# Side-chain changes in a minibinder against a DUF1488 family protein

The starting design is a 90-residue helical minibinder that lays its second helix across the strands and loops of a DUF1488 family protein from Hyphomicrobiales.

Target sequence: MSENSPYPDCVKYHAENNSTIFAVTNDDGEVVAVHEVFLSSDAREVGRRTTGLPEEGFVRFRGVGPATIVKDEPEEGMRLWADTGREVWVDVTGIPDSASAAN

Starting binder: PNVVEYLIITHKKLYKILEKLRSSETISLATLLDLQIEFLAGKKEKGEKITEKQLNRTVNTVKYIVNKFGVKEKDKKEIYKLLEKAIAAN

Backbone model:
């Protein structure tokens, strides 16, 4: 299947925060955390925050074949999935929160 | 109302309470809660059982939010009552 959604189920944009949200899910599909990337008005990253229990799951880009594991780079994981159609899981546990991402 | 319907009511009420706080953390937690409820709604739509563990993950997110953000005691009591109804409906 060559159909690729430009917005996979695990990625959302939040206008109120001007942020990109990556959902972290466990093997049962439960959302256990969200990883959020805050953007400035010119779409530059200004911070990150993870909320919940990211060690319990992965950001999961649904695709073909066994999962490729990407560490701490959800945007790279998304690019890899979009370019190849392969299943990609991203471990976000090593990404520190920015000190003032929310304020 | 079924378990998911009570959780949706809870989320809407909580969102109104948090609307005045408008921090990125409250919005991130509201998003987490919404996604957790979407997962449970999907199970209900497929006719699958919602386990106690799965329900408790969502219930605990709600409890965390109401305890962290200084929600007024009256509103907290209303939220807990809705959670009890959701648990009983499951």
């Amino acid at each position: 299947m060559s159909e690729n959604s430009p917005y996979p189920d695990c990625v959302k944009y939040h206008a109120e925060n001007n942020s990109t949200i990556f959902a972290v899910t466990n093997d049962d599909g439960e959302v256990v955390a969200v990883h959020e990337v805050f953007l400035s008005s010119d779409a530059r990253e200004v911070g990150r925050r993870t909320t919940g229990l990211p060690e319990e799951g992965f950001v999961r880009f649904r695709g073909v074949g066994p999962a490729t594991i990407v560490k701490d780079e959800p945007e790279e994981g998304m690019r890899l999935w979009a370019d190849t159609g392969r299943e990609v899981w991203v471990d976000v546990t090593g990404i520190p929160d920015s000190a003032s991402a929310a304020n | 109302p079924n378990v998911v319907e009570y959780l949706i009511i809870t989320h809407k009420k909580l969102y109104k309470i948090l609307e005045k706080l408008r921090s990125s953390e409250t919005i991130s937690l509201a998003t987490l809660l919404d996604l957790q409820i979407e997962f449970l709604a999907g199970k209900k739509e497929k006719g699958e059982k919602i386990t106690e563990k799965q329900l408790n993950r969502t219930v605990n997110t709600v409890k965390y939010i109401v305890n962290k953000f200084g929600v007024k005691e009256k509103d907290k009591k209303e939220i807990y009552k809705l959670l009890e109804k959701a648990i009983a409906a499951n």

Along helix 2, binder Ser24, Ser28 and Gln36 form hydrogen bonds, while Ile27, Leu29, Thr31, Leu32, Leu35 and Phe39 rest against the target. From helix 1, Tyr15 reaches target Glu16, and from helix 3, Arg57 pairs with target Glu30 and Glu56. All structures and binding outcomes here are predictions, with no affinity measurements behind them.

## Tryptophan in place of Gln36, asparagine in place of Phe39

Computed binding drops sharply. In helix 2, Gln36 hydrogen-bonds to the backbone of target Val31, and Phe39 covers target Gly29 and Glu30. The mutant cannot be placed reliably, so the lost bond, added bulk and missing phenyl ring all remain possible causes.

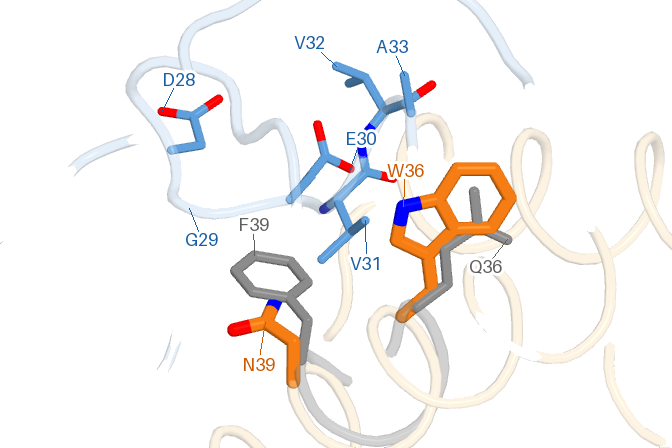
Trp36 and Asn39 are laid onto the starting pose near target Gly29, Glu30 and Val31, with old side chains gray, new ones orange and target residues blue. These views use one predicted model apiece and draw its polar contacts as dashes; the text goes by what most predictions agree on, which may be fewer bonds.

## Isoleucine in place of Thr31

This mutant is a far better predicted binder and becomes the current lead. Midway along helix 2, threonine touches target Ile21, whereas isoleucine reaches His14 too. It keeps threonine's branching and adds nonpolar surface, which probably fills this patch better. Nearby, binder Ser24 and Ser28 gain hydrogen bonds to target Arg49 and Asn17, respectively.

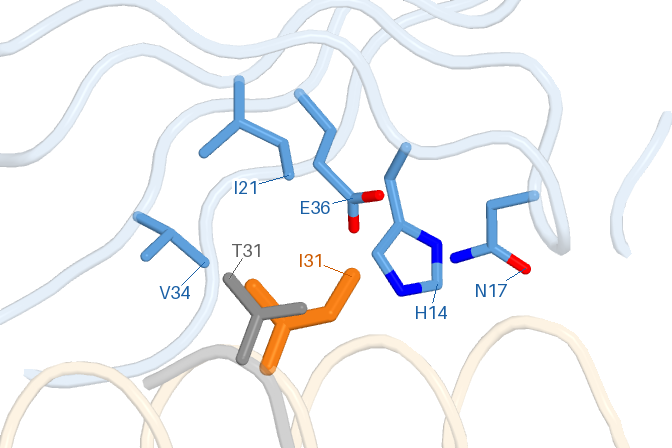
Isoleucine replaces Thr31 beside target His14 and Ile21.

## Aspartate in place of Glu25, leucine in place of Ile31

Predicted affinity is much lower. Either acid at helix 2 position 25 only grazes target Arg49, and leucine still meets target His14 and Ile21. However, binder Ser24, Leu32 and Leu35 lose contacts with target Asn17, Val34 and Lys12. Leucine's different branching may shift the helix, though this pair does not isolate it.

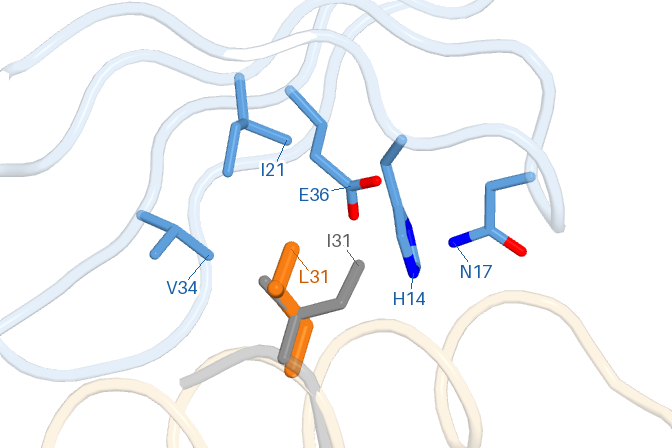
Leucine replaces Ile31 near target His14, Ile21 and Val34.

## Isoleucine in place of Leu35, leucine in place of Phe39

These helix 2 changes are expected to reduce affinity greatly. Ile35 retains target Lys12 and Val31 and adds Val34, while Leu39 leaves target Gly29 and Glu30 for Val31. Binder Ser24 and Ser28 both lose hydrogen bonds to target Asn17. Side-chain shape seems to matter here, since both replacements are still hydrophobic.

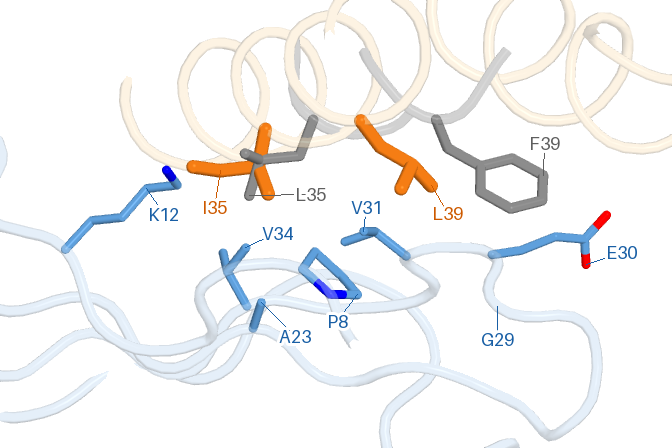
Isoleucine replaces Leu35 and leucine replaces Phe39 near target Lys12, Gly29, Glu30 and Val31.

## Lysine in place of Arg22, asparagine in place of Leu29

Computed binding goes up, and both changes join the current lead. Arg22, in a binder loop, forms a salt bridge with target Glu16, whereas lysine finds no lasting partner. In helix 2, Asn29 only brushes target Thr51, which leucine sits against. These are losses of contact, so they do not explain the gain.

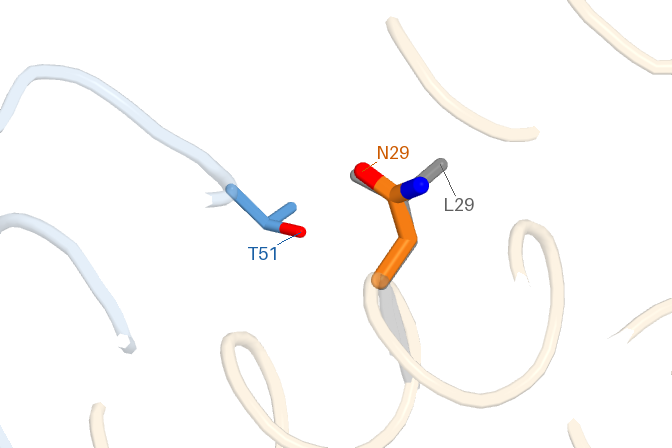
Asparagine replaces Leu29 next to target Thr51.

## Lysine in place of Glu19, alanine in place of Thr26

Predicted affinity is higher, and the pair is carried forward. Glu19 in helix 1 holds a negative charge close to target Glu16, and lysine now lies against that residue. Relief of repulsion is a plausible reason, even though binder Tyr15 loses its hydrogen bond to the same glutamate. Position 26 in helix 2 has no persistent contact either way, but alanine could help by favoring the helix.

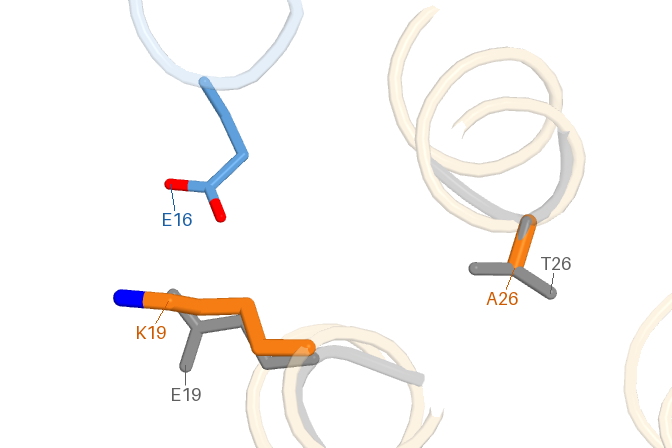
Lysine replaces Glu19 and alanine replaces Thr26, shown with target Glu16.

## Aspartate in place of Glu25

Computed binding is essentially unchanged, and the lead keeps Glu25. Both acids merely skim target Arg49. This points to Leu31 as the likelier problem in the earlier pair, although the background has changed since then.

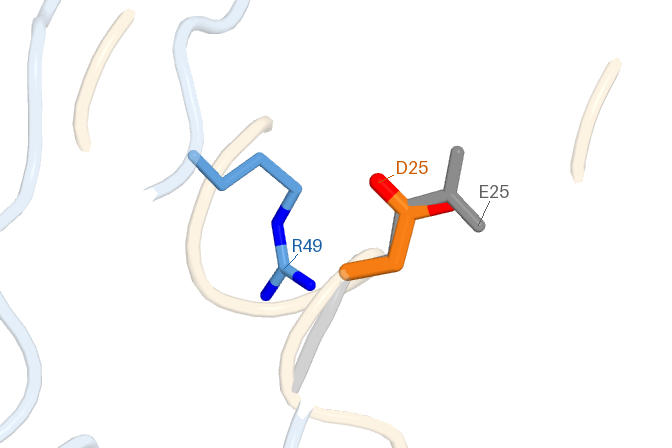
Aspartate replaces Glu25 near target Arg49.

## Asparagine in place of Lys19, tyrosine in place of Arg57

The result is a poorer predicted binder. The shorter Asn19 hardly reaches target Glu16. In helix 3, Tyr57 touches target Glu30 and Val32 and hydrogen-bonds to Glu56, but arginine's salt bridges are gone. Each change removes a positive charge facing acidic residues, so either could contribute.

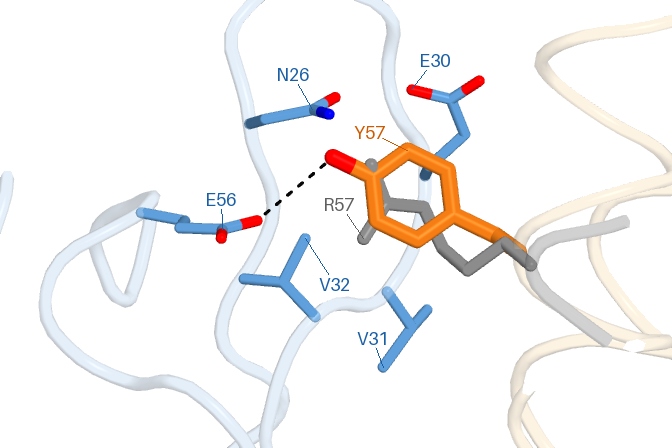
Tyrosine replaces Arg57 among target Glu30, Val32 and Glu56.

## Threonine in place of Ser24, glutamine in place of Ile27

Computed binding goes down. Early in helix 2, Ser24 hydrogen-bonds to target Asn17, Arg49 and the backbone of Asn103; threonine keeps only the bonds to Arg49. Gln27 stays against target Glu16 but gives up isoleucine's contact with Asn17. Binder Ser28 also loses its bond to that asparagine, suggesting a looser fit around it.

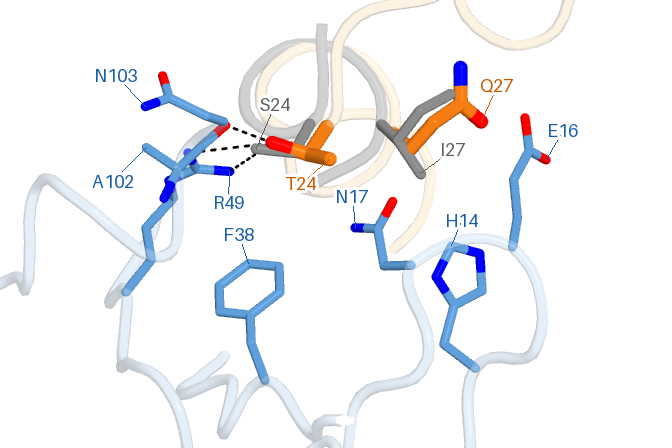
Threonine replaces Ser24 and glutamine replaces Ile27 near target Glu16, Asn17, Arg49 and Asn103.

## Proline in place of Ser28, aspartate in place of Glu38

Predicted affinity is far lower. In the current lead, helix 2 uses Ser28 to hydrogen-bond with target Asn17, Glu36 and Arg49, and Glu38 to form a salt bridge with target Lys12. No dependable bound arrangement emerges for the mutant. Proline may distort the helix, and the shorter acid may fall short of the lysine.

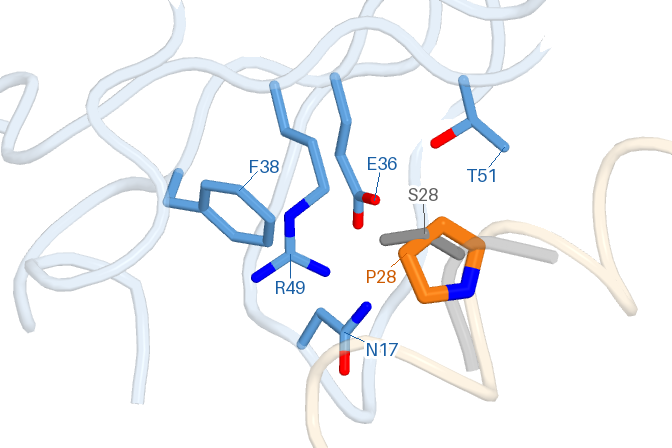
Proline replaces Ser28, shown with target Asn17, Glu36 and Arg49.

## Glutamine in place of Glu25, glutamate in place of Ile31

This pair is expected to reduce affinity. Gln25 makes fuller contact with target Arg49. Glu31 still touches target His14 and Ile21 and adds a salt bridge to Lys12, which loses contact with binder Leu35. The cost of putting a charge against a partly nonpolar patch may outweigh the new bridge.

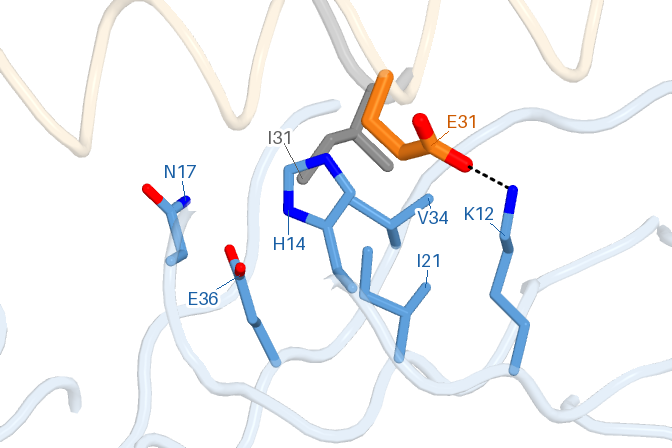
Glutamate replaces Ile31 near target Lys12, His14 and Ile21.

## Aspartate in place of both Ser28 and Asn29

This mutant is a much poorer predicted binder. Asp28 trades serine's hydrogen bonds for a salt bridge with target Arg49, but also sits close to target Glu36, where repulsion is likely. Binder Ile27 comes away from target Glu16 and Asn17. Position 29 remains in marginal contact with target Thr51, making position 28 the stronger suspect.

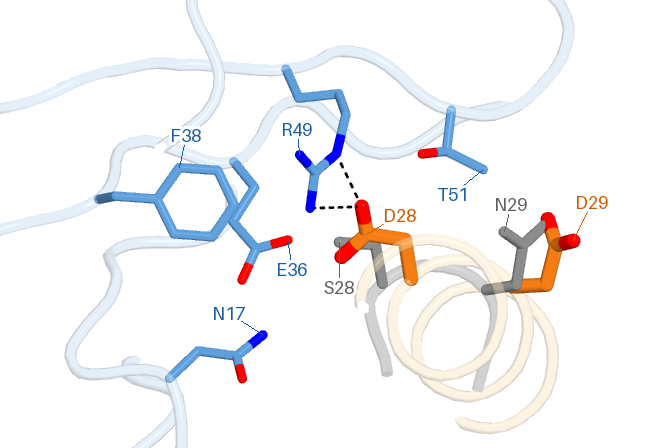
Aspartates replace Ser28 and Asn29 near target Glu36, Arg49 and Thr51.

## Threonine in place of Ile31

Predicted affinity is lower with the starting residue restored. Threonine still touches target Ile21 and now hydrogen-bonds to His14, where isoleucine offers nonpolar contact. That bond apparently does not make up for the smaller hydrophobic surface, consistent with the earlier change in the opposite direction.

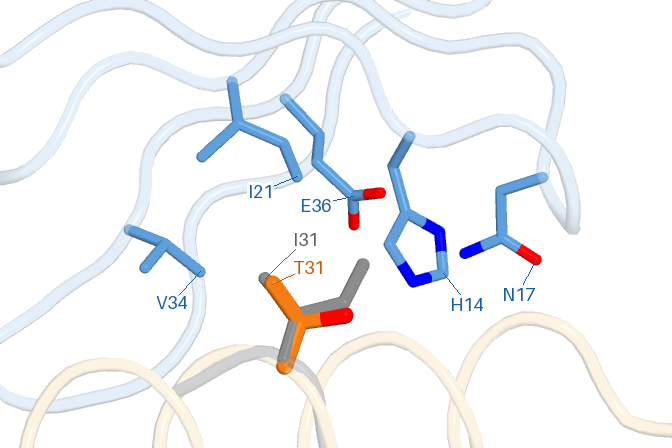
Threonine replaces Ile31 beside target His14 and Ile21.

## Histidine in place of Lys19, tyrosine in place of Ser28

Computed binding falls steeply. The mutant's position on the target is too uncertain for its contacts to be read. Tyrosine is probably too large for serine's niche among target Asn17, Glu36 and Arg49, and the mostly neutral histidine would offer target Glu16 less attraction than lysine does.

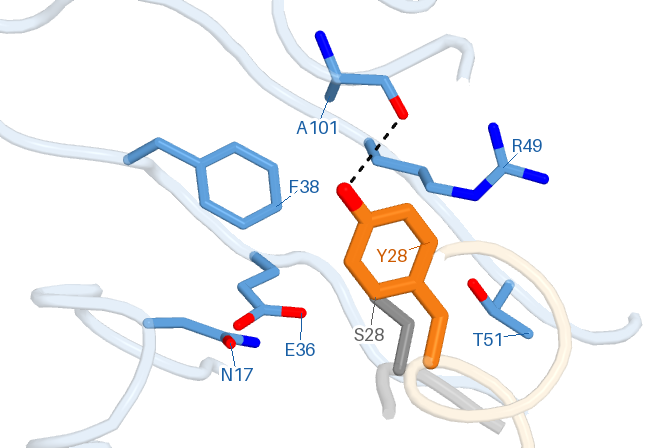
Tyrosine replaces Ser28, shown with target Asn17, Glu36, Phe38 and Arg49.

## Asparagine in place of Ser28

This single change is expected to reduce affinity substantially. Asparagine leans on target Thr51 and makes none of serine's hydrogen bonds, while the backbone of binder Ser24 loses its bonds to target Asn17 and Arg49. Polarity alone seems insufficient: the site appears to need serine's small size and hydroxyl geometry.

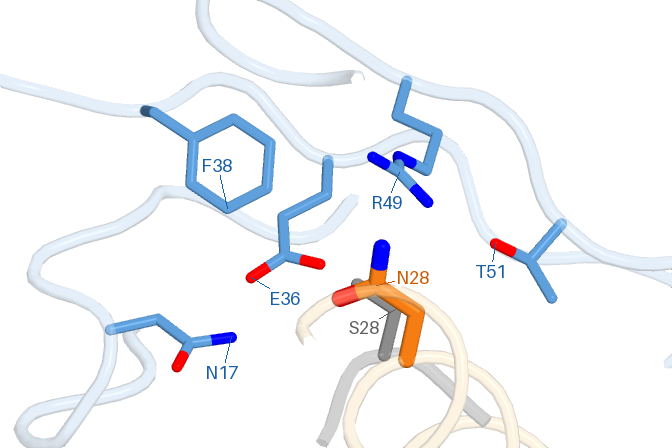
Asparagine replaces Ser28 among target Asn17, Glu36, Arg49 and Thr51.

## Tyrosine in place of Asn29

Predicted affinity stays about level, so Asn29 remains. Tyrosine makes firmer contact with target Thr51, and binder Ser28 now touches it as well. As the leucine originally here also suggests, covering this threonine from position 29 seems to bring little benefit.

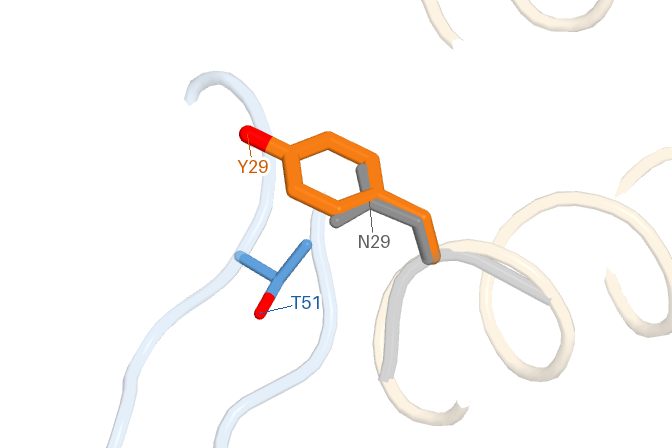
Tyrosine replaces Asn29 next to target Thr51.

## Histidine in place of Tyr15

Computed binding holds steady, and the current lead is unchanged. In helix 1, tyrosine rests against target His14, whereas histidine hydrogen-bonds to target Glu16. The interactions may be of similar value, or neither may matter much.

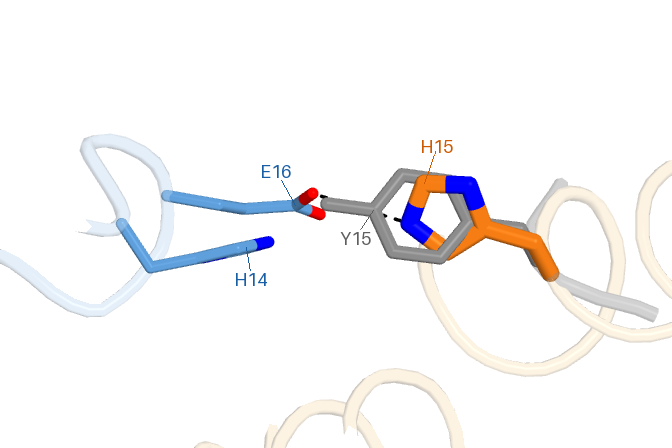
Histidine replaces Tyr15 near target His14 and Glu16.

## The final design and what the target favors

The best design of the series carries lysine in place of Glu19 and Arg22, alanine in place of Thr26, asparagine in place of Leu29, and isoleucine in place of Thr31. It is a far better predicted binder than the start, and its interface is modelled with confidence.

Final binder: PNVVEYLIITHKKLYKILKKLKSSEAISNAILLDLQIEFLAGKKEKGEKITEKQLNRTVNTVKYIVNKFGVKEKDKKEIYKLLEKAIAAN

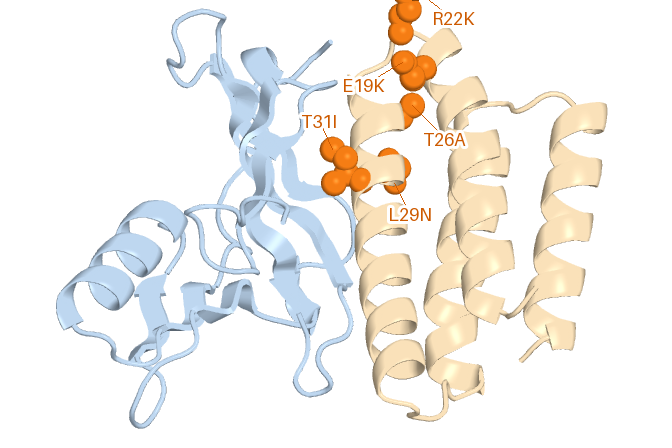
The whole final complex shows the target in pale blue and the binder in pale orange, with side chains that differ from the start as orange spheres.

The predictions favor a helix 2 that begins with small polar residues and continues with closely fitted hydrophobic ones. The clearest evidence, from single changes, supports serine at binder position 28, bonding to target Asn17, Glu36 and Arg49, and isoleucine at 31, against target His14 and Ile21. Paired changes suggest keeping binder Ser24, Ile27, Leu35, Gln36 and Phe39, without separating their contributions. Binder Leu32 also lies in the interface but is never varied.

Around this core, the predictions favor complementary charge: binder Lys19 by target Glu16, binder Arg57 by target Glu30 and Glu56, and possibly binder Glu38 by target Lys12. Binder positions 15, 25 and 29 tolerate the single changes tried. They argue against proline or anything larger than serine at 28, polar residues and probably leucine at 31, and acids facing the target's glutamates. An added salt bridge or hydrogen bond need not raise predicted affinity if the surrounding fit suffers.